# Mutations in an antibody Fv against protein adenylyltransferase

The target, protein adenylyltransferase: MTGTPHVPVPYGEIRQICRKHHIRKLSLFGSVLREDFGPESDIDILVEFEEGHTPGFFRLFAIREELSRAFGGKEIDLLTPGDLSRYFRDDVLAAAEVCYAEG

The starting Fv (heavy chain H: and light chain L:, each numbered sequentially): VH: EVQLVESGGGLVQPGRSLRLSCTASGFTFSKSEMDWVRQAPGKGLEWVAEILNKVHNYHTEYAESVKGRFTISRDDSKSIVYLQMNSLRTEDTALYYCTREGKLVSDDDYGYAMDVWGKGTTVTVSS VL: DIQMTQSPSSVSASVGDRVTITCRASQSIDSDLNWYQQKPGKAPKLLIYKASSLQSGVPSRFSGSGSGTDFTLTISSLQPEDFASYFCQQMDGYPYTFGGGTKVEME

Predicted complex (target, then binder):
Amino acid sequence: MTGTPHVPVPYGEIRQICRKHHIRKLSLFGSVLREDFGPESDIDILVEFEEGHTPGFFRLFAIREELSRAFGGKEIDLLTPGDLSRYFRDDVLAAAEVCYAEG
Amino acid sequence: EVQLVESGGGLVQPGRSLRLSCTASGFTFSKSEMDWVRQAPGKGLEWVAEILNKVHNYHTEYAESVKGRFTISRDDSKSIVYLQMNSLRTEDTALYYCTREGKLVSDDDYGYAMDVWGKGTTVTVSS
Amino acid sequence: DIQMTQSPSSVSASVGDRVTITCRASQSIDSDLNWYQQKPGKAPKLLIYKASSLQSGVPSRFSGSGSGTDFTLTISSLQPEDFASYFCQQMDGYPYTFGGGTKVEME
């Protein structure tokens, strides 16, 4: 399941975005880690926010747009752990490729 | 006691190379981001380079003035950060500090700062 | 790059004086501004982070204020050990940049 990301990962830009928006952990998951990733594929990103810093709807759109620019304009599918099906959540979290983590 | 100790400075001619080392102790080095900051004689402070920890794939960032010539690296098993300096120029003459980036509590938020500094090691590039 | 303009470059003061140092960023850095003290022949020492938070062990006569582009370090009553150079620094974005420094020296 876990593989090398099929896009360049902009670790510096991700770090600044995460610090700005109080993201304690950011991971890639889904097809970006697999051989079926293609030019039209979205980049699936999983984010966990610091307690007490969960963004509202408009802030979440801003984060998605910032990440899209950092990944060269690719479309971003931005999820939290709570957005994952409880039947697959643990598997997705275990297979995700961590790109940013605090502490 | 948290400490950073730099070594490897010296007098070199332009175009030569030098490798600085910084030995860390008293904290979990493998989780910390590490930086080099330099200070030319009688001048202010200039950030040189940063290396992130393993979770961040040891990503590196450089000041434009050194990009392509300097390489920051780390050995987590030895708690050492390095600065390989190639194609040295006279304007690289400075005291080079190793620094740790700290995450510090500020009310309901966090600040980031260079909370630990070494004593520095002197690099002199002269004909 | 975010330029940090620090003023004054030097100030002559006496023990007991109130000293104010300013730092201006070329663009908003929110509150991501740090202050360092450097005594001759020594490494810089963190005084203040996040514009106004005092680092552990720093005396309460030091205070920081500001957000956005304009920041101030104040020493409410200068002590003999406070004669030193002071530098601001932003860590909002790469490259991290420092102000040019302010030397506080005895009158």

All structures and binding outcomes here come from computation, not from measurement.

## H:p.Asn57Val and L:p.Tyr94Glu

Valine replaces H:Asn57, which rests against target Tyr11, and glutamate replaces L:Tyr94, which covers target Gly12 and Gln16. The pair is predicted to be strongly deleterious. No reliable pose emerges, so contacts cannot explain the loss.

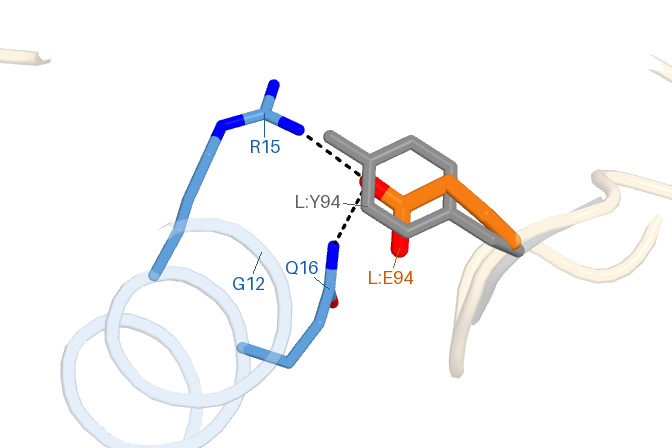
L:p.Tyr94Glu near target Gly12, Arg15 and Gln16, with the old side chain gray, the new one orange and the target blue. Throughout, dashed lines are the polar contacts of just the one model drawn; the description keeps to bonds found in a majority of the models.

## H:p.Glu33Asp and L:p.Tyr94Leu

H:Glu33, salt-bridged to target Arg15, shortens to aspartate, while L:Tyr94 becomes leucine. This is predicted to destabilize the complex greatly. The pose is uncertain, but aspartate may keep the charge without the necessary reach.

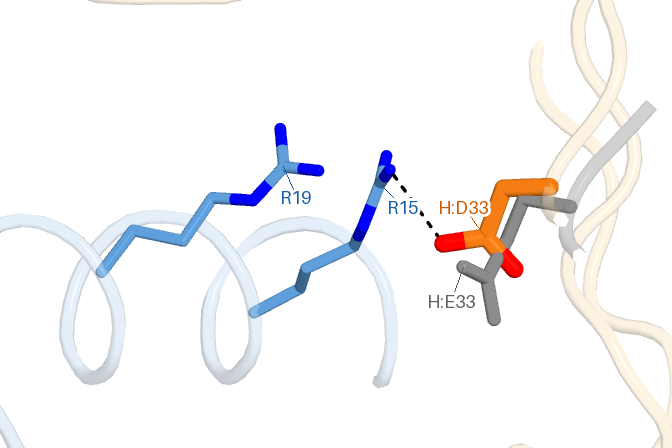
H:p.Glu33Asp beside target Arg15 and Arg19.

## H:p.Tyr112Phe and L:p.Met91Asn

H:Tyr112, which lies against target Arg19 and hydrogen-bonds to Glu102, loses its hydroxyl. L:Met91, grazing target Gln16, becomes asparagine. The variant is predicted to be strongly beneficial and becomes the baseline.

H:Phe112 packs against both Arg19 and Glu102, while L:Asn91 makes no lasting contact. Elsewhere, H:Val55 gains target Val98 and Tyr100. A plain ring may fit better along the carbon stems of the charged side chains, although either mutation could supply the gain.

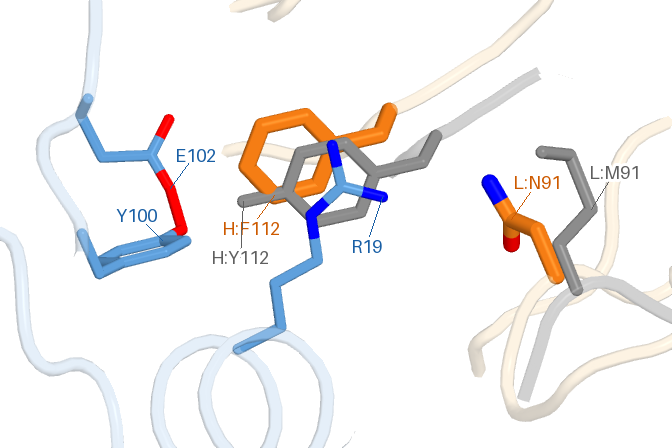
H:p.Tyr112Phe and L:p.Met91Asn with target Arg19, Tyr100 and Glu102.

## H:p.Leu52Phe, H:p.Val55Ile and H:p.Phe112Tyr

H:Leu52, on target Arg15, and H:Val55, on target Val98 and Tyr100, both grow, while H:Phe112 regains its hydroxyl. The predicted effect is strongly deleterious. H:Phe52 spreads over target Tyr11, Gly12 and Arg15, H:Ile55 shifts to Ala101, and H:Tyr112 bonds to Glu102 again. The added bulk may push the binder's loop out of place.

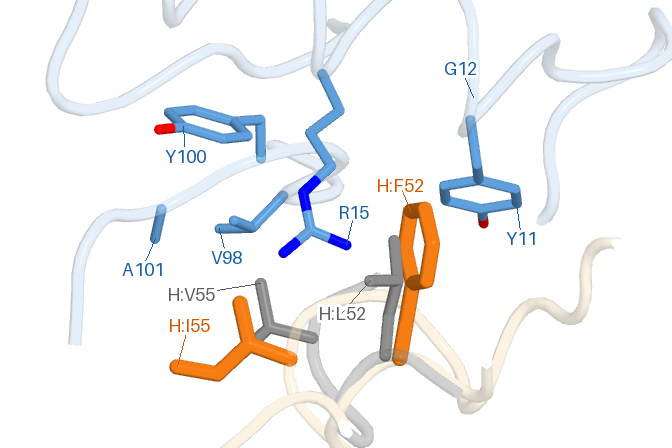
H:p.Val55Ile and H:p.Leu52Phe among target Tyr11, Arg15, Val98 and Ala101.

## H:p.Glu101Tyr and H:p.Phe112Trp

Tyrosine replaces H:Glu101, which bridges target Arg15 and Arg19, and tryptophan replaces H:Phe112 on target Arg19 and Glu102. The combination is predicted to be neutral, and the baseline stays. H:Tyr101 leans on Arg15 and H:Trp112 on Arg19. A new salt bridge from H:Glu33 to Arg19 may help offset the lost acid.

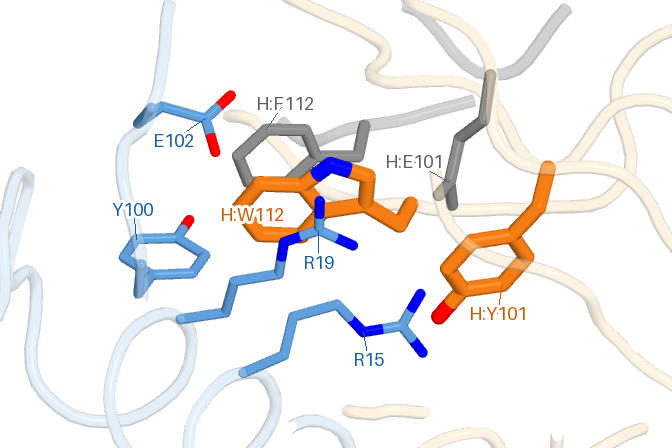
H:p.Phe112Trp and H:p.Glu101Tyr around target Arg15, Arg19 and Glu102.

## H:p.His56Phe and H:p.Tyr110Asp

H:His56, touching target Tyr100 and hydrogen-bonded to the Ala101 backbone, becomes phenylalanine. H:Tyr110, on target His22 and Glu50, becomes aspartate. Together they are predicted to destabilize the complex. H:Phe56 reaches target Tyr11, Arg15 and Tyr100, but H:Asp110 sits close to target Glu50, where like charges probably repel.

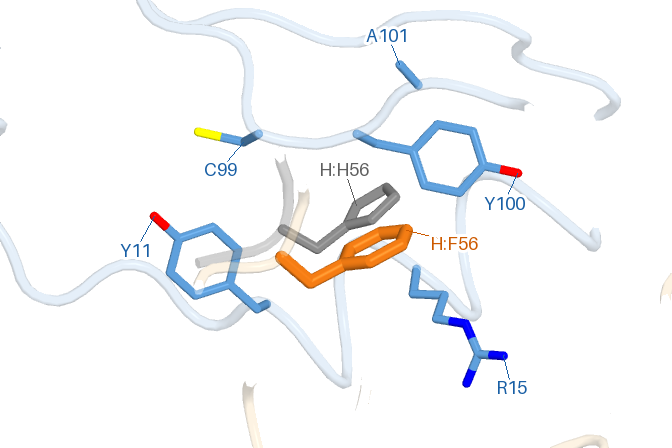
H:p.His56Phe amid target Tyr11, Arg15, Tyr100 and Ala101.

## H:p.Leu52Phe and H:p.Val55Ile

H:Leu52, on target Arg15, and H:Val55, on target Val98 and Tyr100, grow again, now with H:Phe112 retained. This variant is predicted to be strongly deleterious. H:Phe52 again spans target Tyr11, Gly12 and Arg15, and H:Ile55 moves to Ala101. The pair thus suffices for a large loss, perhaps through crowding.

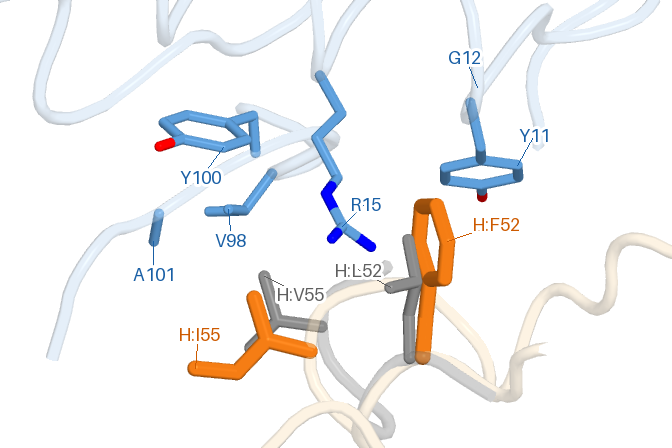
H:p.Val55Ile and H:p.Leu52Phe with target Gly12, Arg15, Tyr100 and Ala101.

## H:p.Glu50Arg and H:p.Glu101Gln

H:Glu50, paired with target Arg15, reverses its charge, and H:Glu101, paired with Arg15 and Arg19, becomes uncharged. Severe destabilization is predicted, with no dependable pose. Removing two acids and adding a positive charge probably repels the target's arginines.

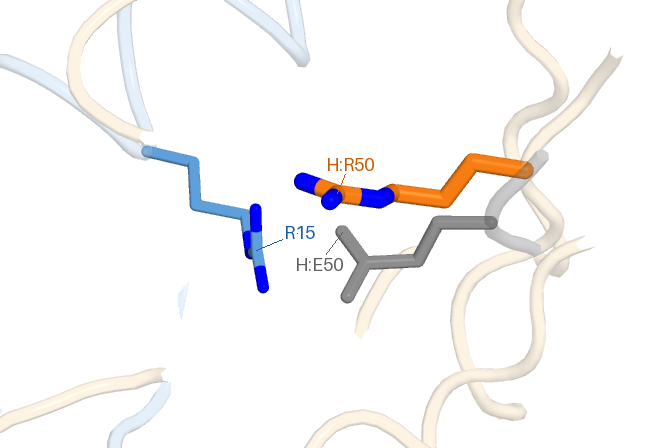
H:p.Glu50Arg next to target Arg15.

## H:p.Tyr110Ser and H:p.Phe112Tyr

Serine replaces H:Tyr110 on target His22 and Glu50, and tyrosine replaces H:Phe112 on target Arg19 and Glu102. The result is predicted to be deleterious. H:Ser110 holds no steady contact, and H:Tyr112 keeps only Arg19. Serine is probably too short to replace the ring's packing and its hydrogen bond to His22.

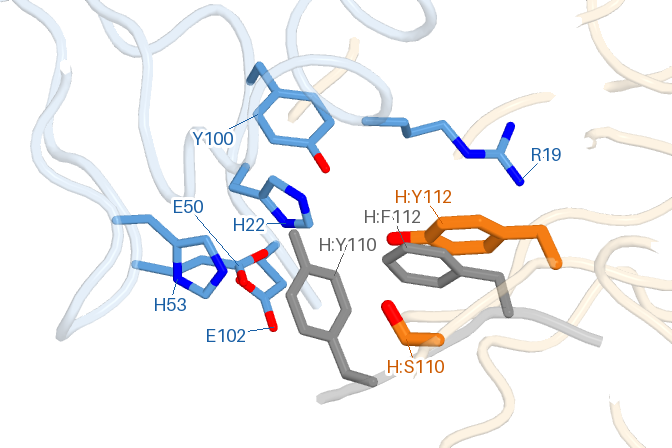
H:p.Phe112Tyr and H:p.Tyr110Ser near target Arg19, His22, Glu50 and Glu102.

## H:p.Val55Phe, H:p.His56Met and L:p.Tyr94Gln

H:Val55, on target Val98 and Tyr100, becomes phenylalanine, and H:His56, on target Tyr100 and Ala101, becomes methionine. Glutamine replaces L:Tyr94, which in this baseline hydrogen-bonds to target Arg15. These mutations are predicted to stabilize the complex, and all three enter the baseline.

H:Phe55 contacts Val98 and Ala101, while L:Gln94 only brushes Arg15. H:Met56 gives up the backbone hydrogen bond but touches target Tyr11, Arg15 and Tyr100. Its flexible, nonpolar chain may suit the space between helix and strand, though its contribution is not isolated.

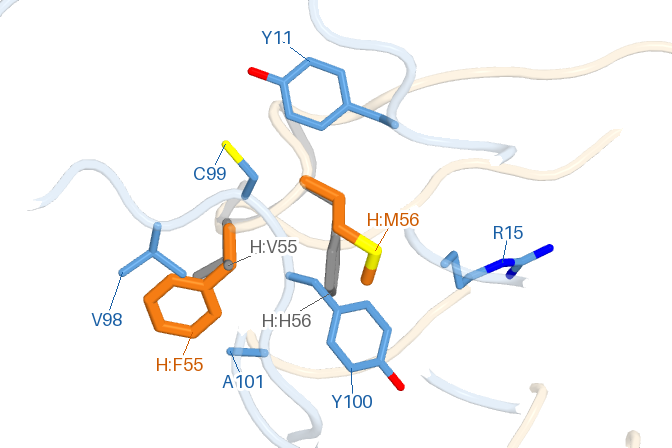
H:p.His56Met and H:p.Val55Phe with target Tyr11, Arg15, Val98, Tyr100 and Ala101.

## H:p.Lys31His, H:p.Leu52Asp and L:p.Tyr96Gln

These mutations replace H:Lys31 on target Gly103, H:Leu52 on target Arg15, and L:Tyr96, which hydrogen-bonds to that arginine. They are predicted to be strongly deleterious. Without a trustworthy pose the cause is unclear, but losing two partners of Arg15 may outweigh gaining an acid nearby.

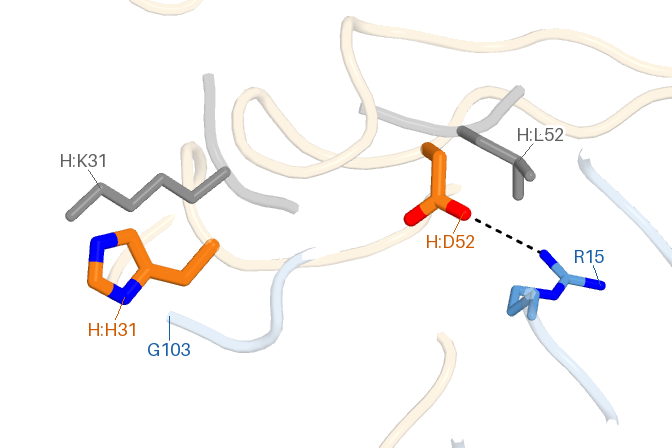
H:p.Lys31His and H:p.Leu52Asp beside target Arg15 and Gly103.

## H:p.Met56His, H:p.Tyr110Ser and H:p.Phe112Tyr

H:Met56, spanning target Tyr11, Arg15 and Tyr100, reverts to histidine. H:Tyr110, on target His22 and Glu50, shrinks, and H:Phe112, on target Arg19 and Glu102, gains a hydroxyl. The set is predicted to destabilize the complex greatly. H:His56 retains only Tyr100, H:Ser110 skims His22, and H:Tyr112 keeps only Arg19, suggesting a cumulative loss of packing.

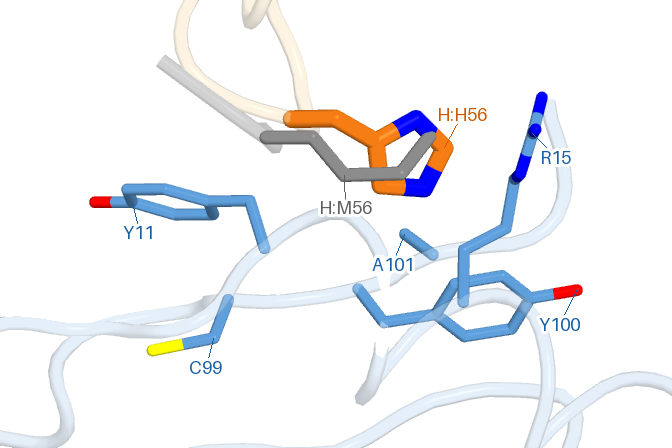
H:p.Met56His among target Tyr11, Arg15 and Tyr100.

## H:p.Met56His and H:p.Phe112Tyr

H:Met56 and H:Phe112 revert from those same contacts, this time with H:Tyr110 intact. The prediction is strongly deleterious, and the pose is unresolved. Keeping H:Tyr110 does not rescue the pair, implying that H:Met56, H:Phe112 or both matter.

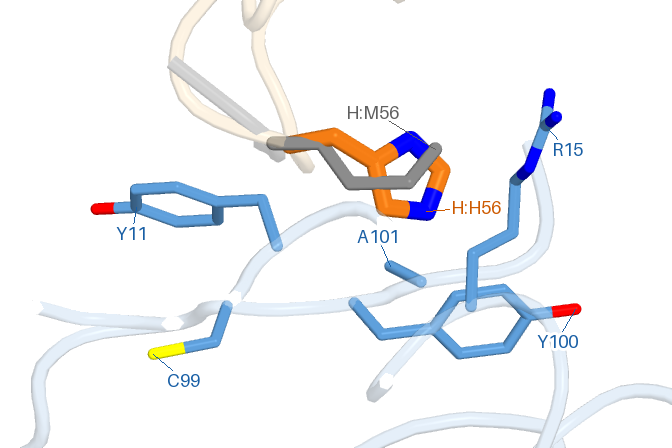
H:p.Met56His near target Tyr11, Arg15, Tyr100 and Ala101.

## H:p.His59Ile and H:p.Phe112Asn

Isoleucine replaces H:His59 on target Tyr11, and asparagine replaces H:Phe112 on target Arg19 and Glu102. A large destabilization is predicted. No convincing pose results, but a small amide plausibly cannot cover Arg19 as a ring does.

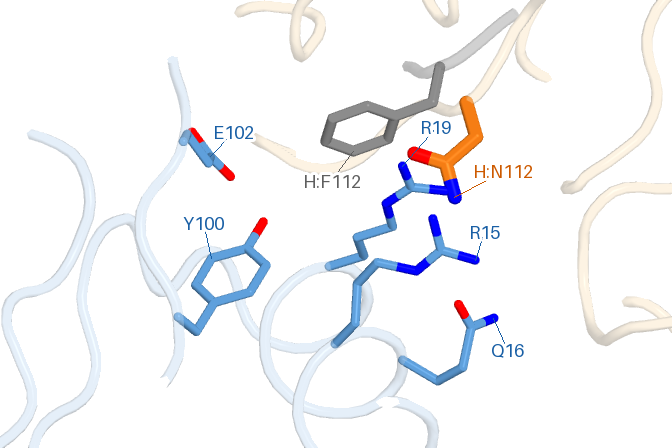
H:p.Phe112Asn laid onto the baseline pose, near target Arg19 and Glu102.

## H:p.Met56Tyr and H:p.Lys103Arg

H:Met56, between target Tyr11, Arg15 and Tyr100, becomes tyrosine. H:Lys103, salt-bridged to target Glu50 and Glu102, becomes arginine. The variant is predicted to be strongly deleterious and cannot be placed reliably. Since charge is preserved, size or shape at either site may be responsible.

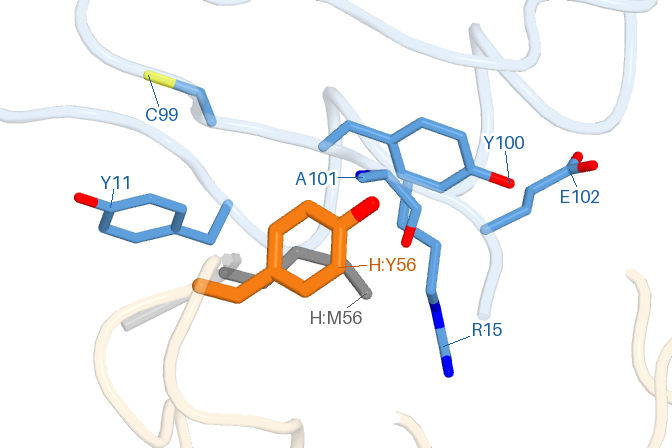
H:p.Met56Tyr superimposed on the baseline pose, with target Tyr11, Arg15 and Tyr100.

## H:p.Met56Ile and H:p.Phe112Asp

Isoleucine takes the same H:Met56 site, while aspartate replaces H:Phe112 on target Arg19 and Glu102. This is predicted to destabilize the complex severely, leaving the pose uncertain. Aspartate may repel Glu102, and branched isoleucine may lack methionine's reach.

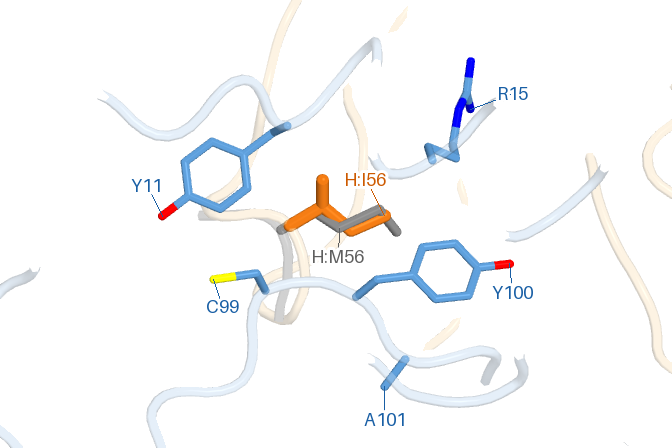
H:p.Met56Ile overlaid on the baseline pose, with target Tyr11, Arg15 and Tyr100.

## H:p.Leu52Gly and H:p.Phe112Tyr

H:Leu52 loses the side chain that touches target Arg15, and H:Phe112, on target Arg19 and Glu102, becomes tyrosine. The pair is predicted to be deleterious. H:Gly52 makes no persistent contact, while H:Tyr112 keeps Arg19 and hydrogen-bonds to Glu102. That bond apparently does not repay the lost packing.

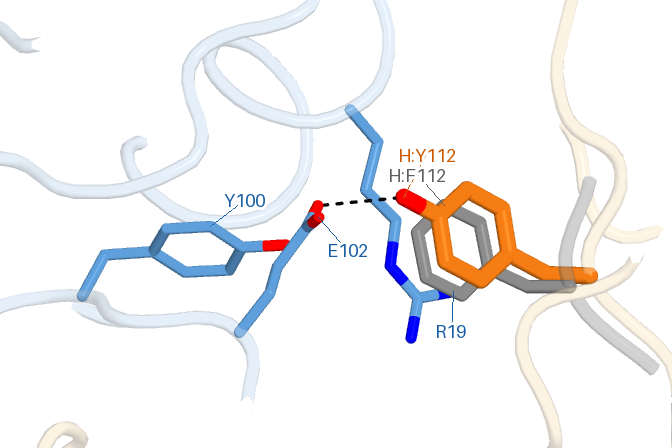
H:p.Phe112Tyr beside target Arg19, Tyr100 and Glu102.

## H:p.Phe55Ile and L:p.Gln94Phe

Isoleucine replaces H:Phe55 on target Val98 and Ala101, and phenylalanine replaces L:Gln94, which scarcely reaches target Arg15. The variant is predicted to be beneficial and becomes the baseline.

H:Ile55 contacts target Val98, Tyr100 and Ala101, L:Phe94 covers Arg15 and Gln16, and the L:Asn91 backbone gains a hydrogen bond to Gln16. Packing may improve at both sites. The tolerance of H:Ile55 here suggests that H:Phe52 was the liability in their earlier pairing, although the surrounding residues now differ.

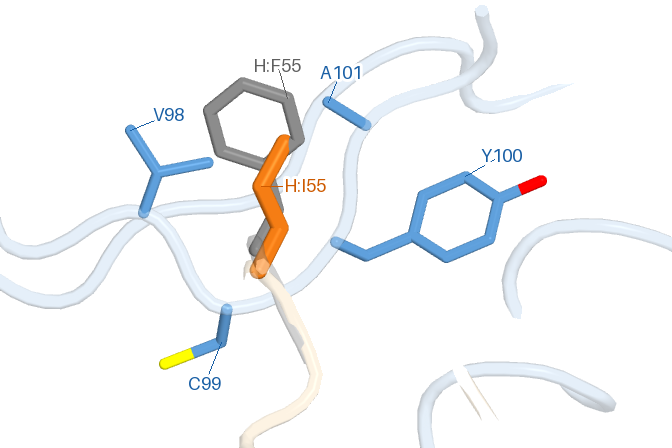
H:p.Phe55Ile along target Val98, Cys99, Tyr100 and Ala101.

## The resulting design

This baseline is the best design overall: VH: EVQLVESGGGLVQPGRSLRLSCTASGFTFSKSEMDWVRQAPGKGLEWVAEILNKIMNYHTEYAESVKGRFTISRDDSKSIVYLQMNSLRTEDTALYYCTREGKLVSDDDYGFAMDVWGKGTTVTVSS VL: DIQMTQSPSSVSASVGDRVTITCRASQSIDSDLNWYQQKPGKAPKLLIYKASSLQSGVPSRFSGSGSGTDFTLTISSLQPEDFASYFCQQNDGFPYTFGGGTKVEME

It carries H:p.Val55Ile, H:p.His56Met, H:p.Tyr112Phe, L:p.Met91Asn and L:p.Tyr94Phe. Together they are predicted to be strongly beneficial relative to the start, with a confidently modelled interface.

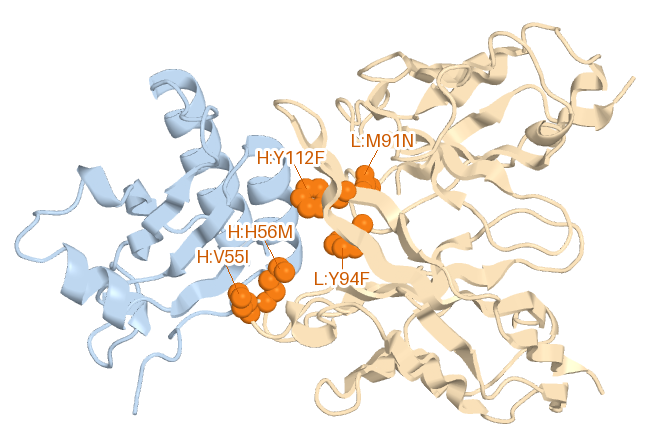
The whole final complex, with the target pale blue, the binder pale orange and side chains that differ from the start as orange spheres.

## What this target wants from a binder

The predictions favor complementary charges. H:Glu33, H:Glu50 and H:Glu101 surround target Arg15, with H:Glu101 also reaching Arg19, although tyrosine there is tolerated alongside H:Trp112. H:Lys103 pairs with target Glu50 and Glu102.

Around these salt bridges, they favor well-sized nonpolar side chains: H:Leu52 on target Arg15, H:Ile55 along the target strand, H:Met56 between strand and helix, H:Phe112 on Arg19, and L:Phe94 over Arg15 and Gln16. H:Asn57 and H:His59 cover target Tyr11, while H:Tyr110 hydrogen-bonds to target His22 and L:Tyr96 to both arginines.

They disfavor positive charge at H:50, aspartate near the target's acids, phenylalanine, aspartate or glycine at H:52, and loss of the rings at H:110 and H:112. Every variant restoring H:Tyr112 or replacing H:Met56 also fares worse. Because the mutations come in groups, each single-residue preference remains an inference.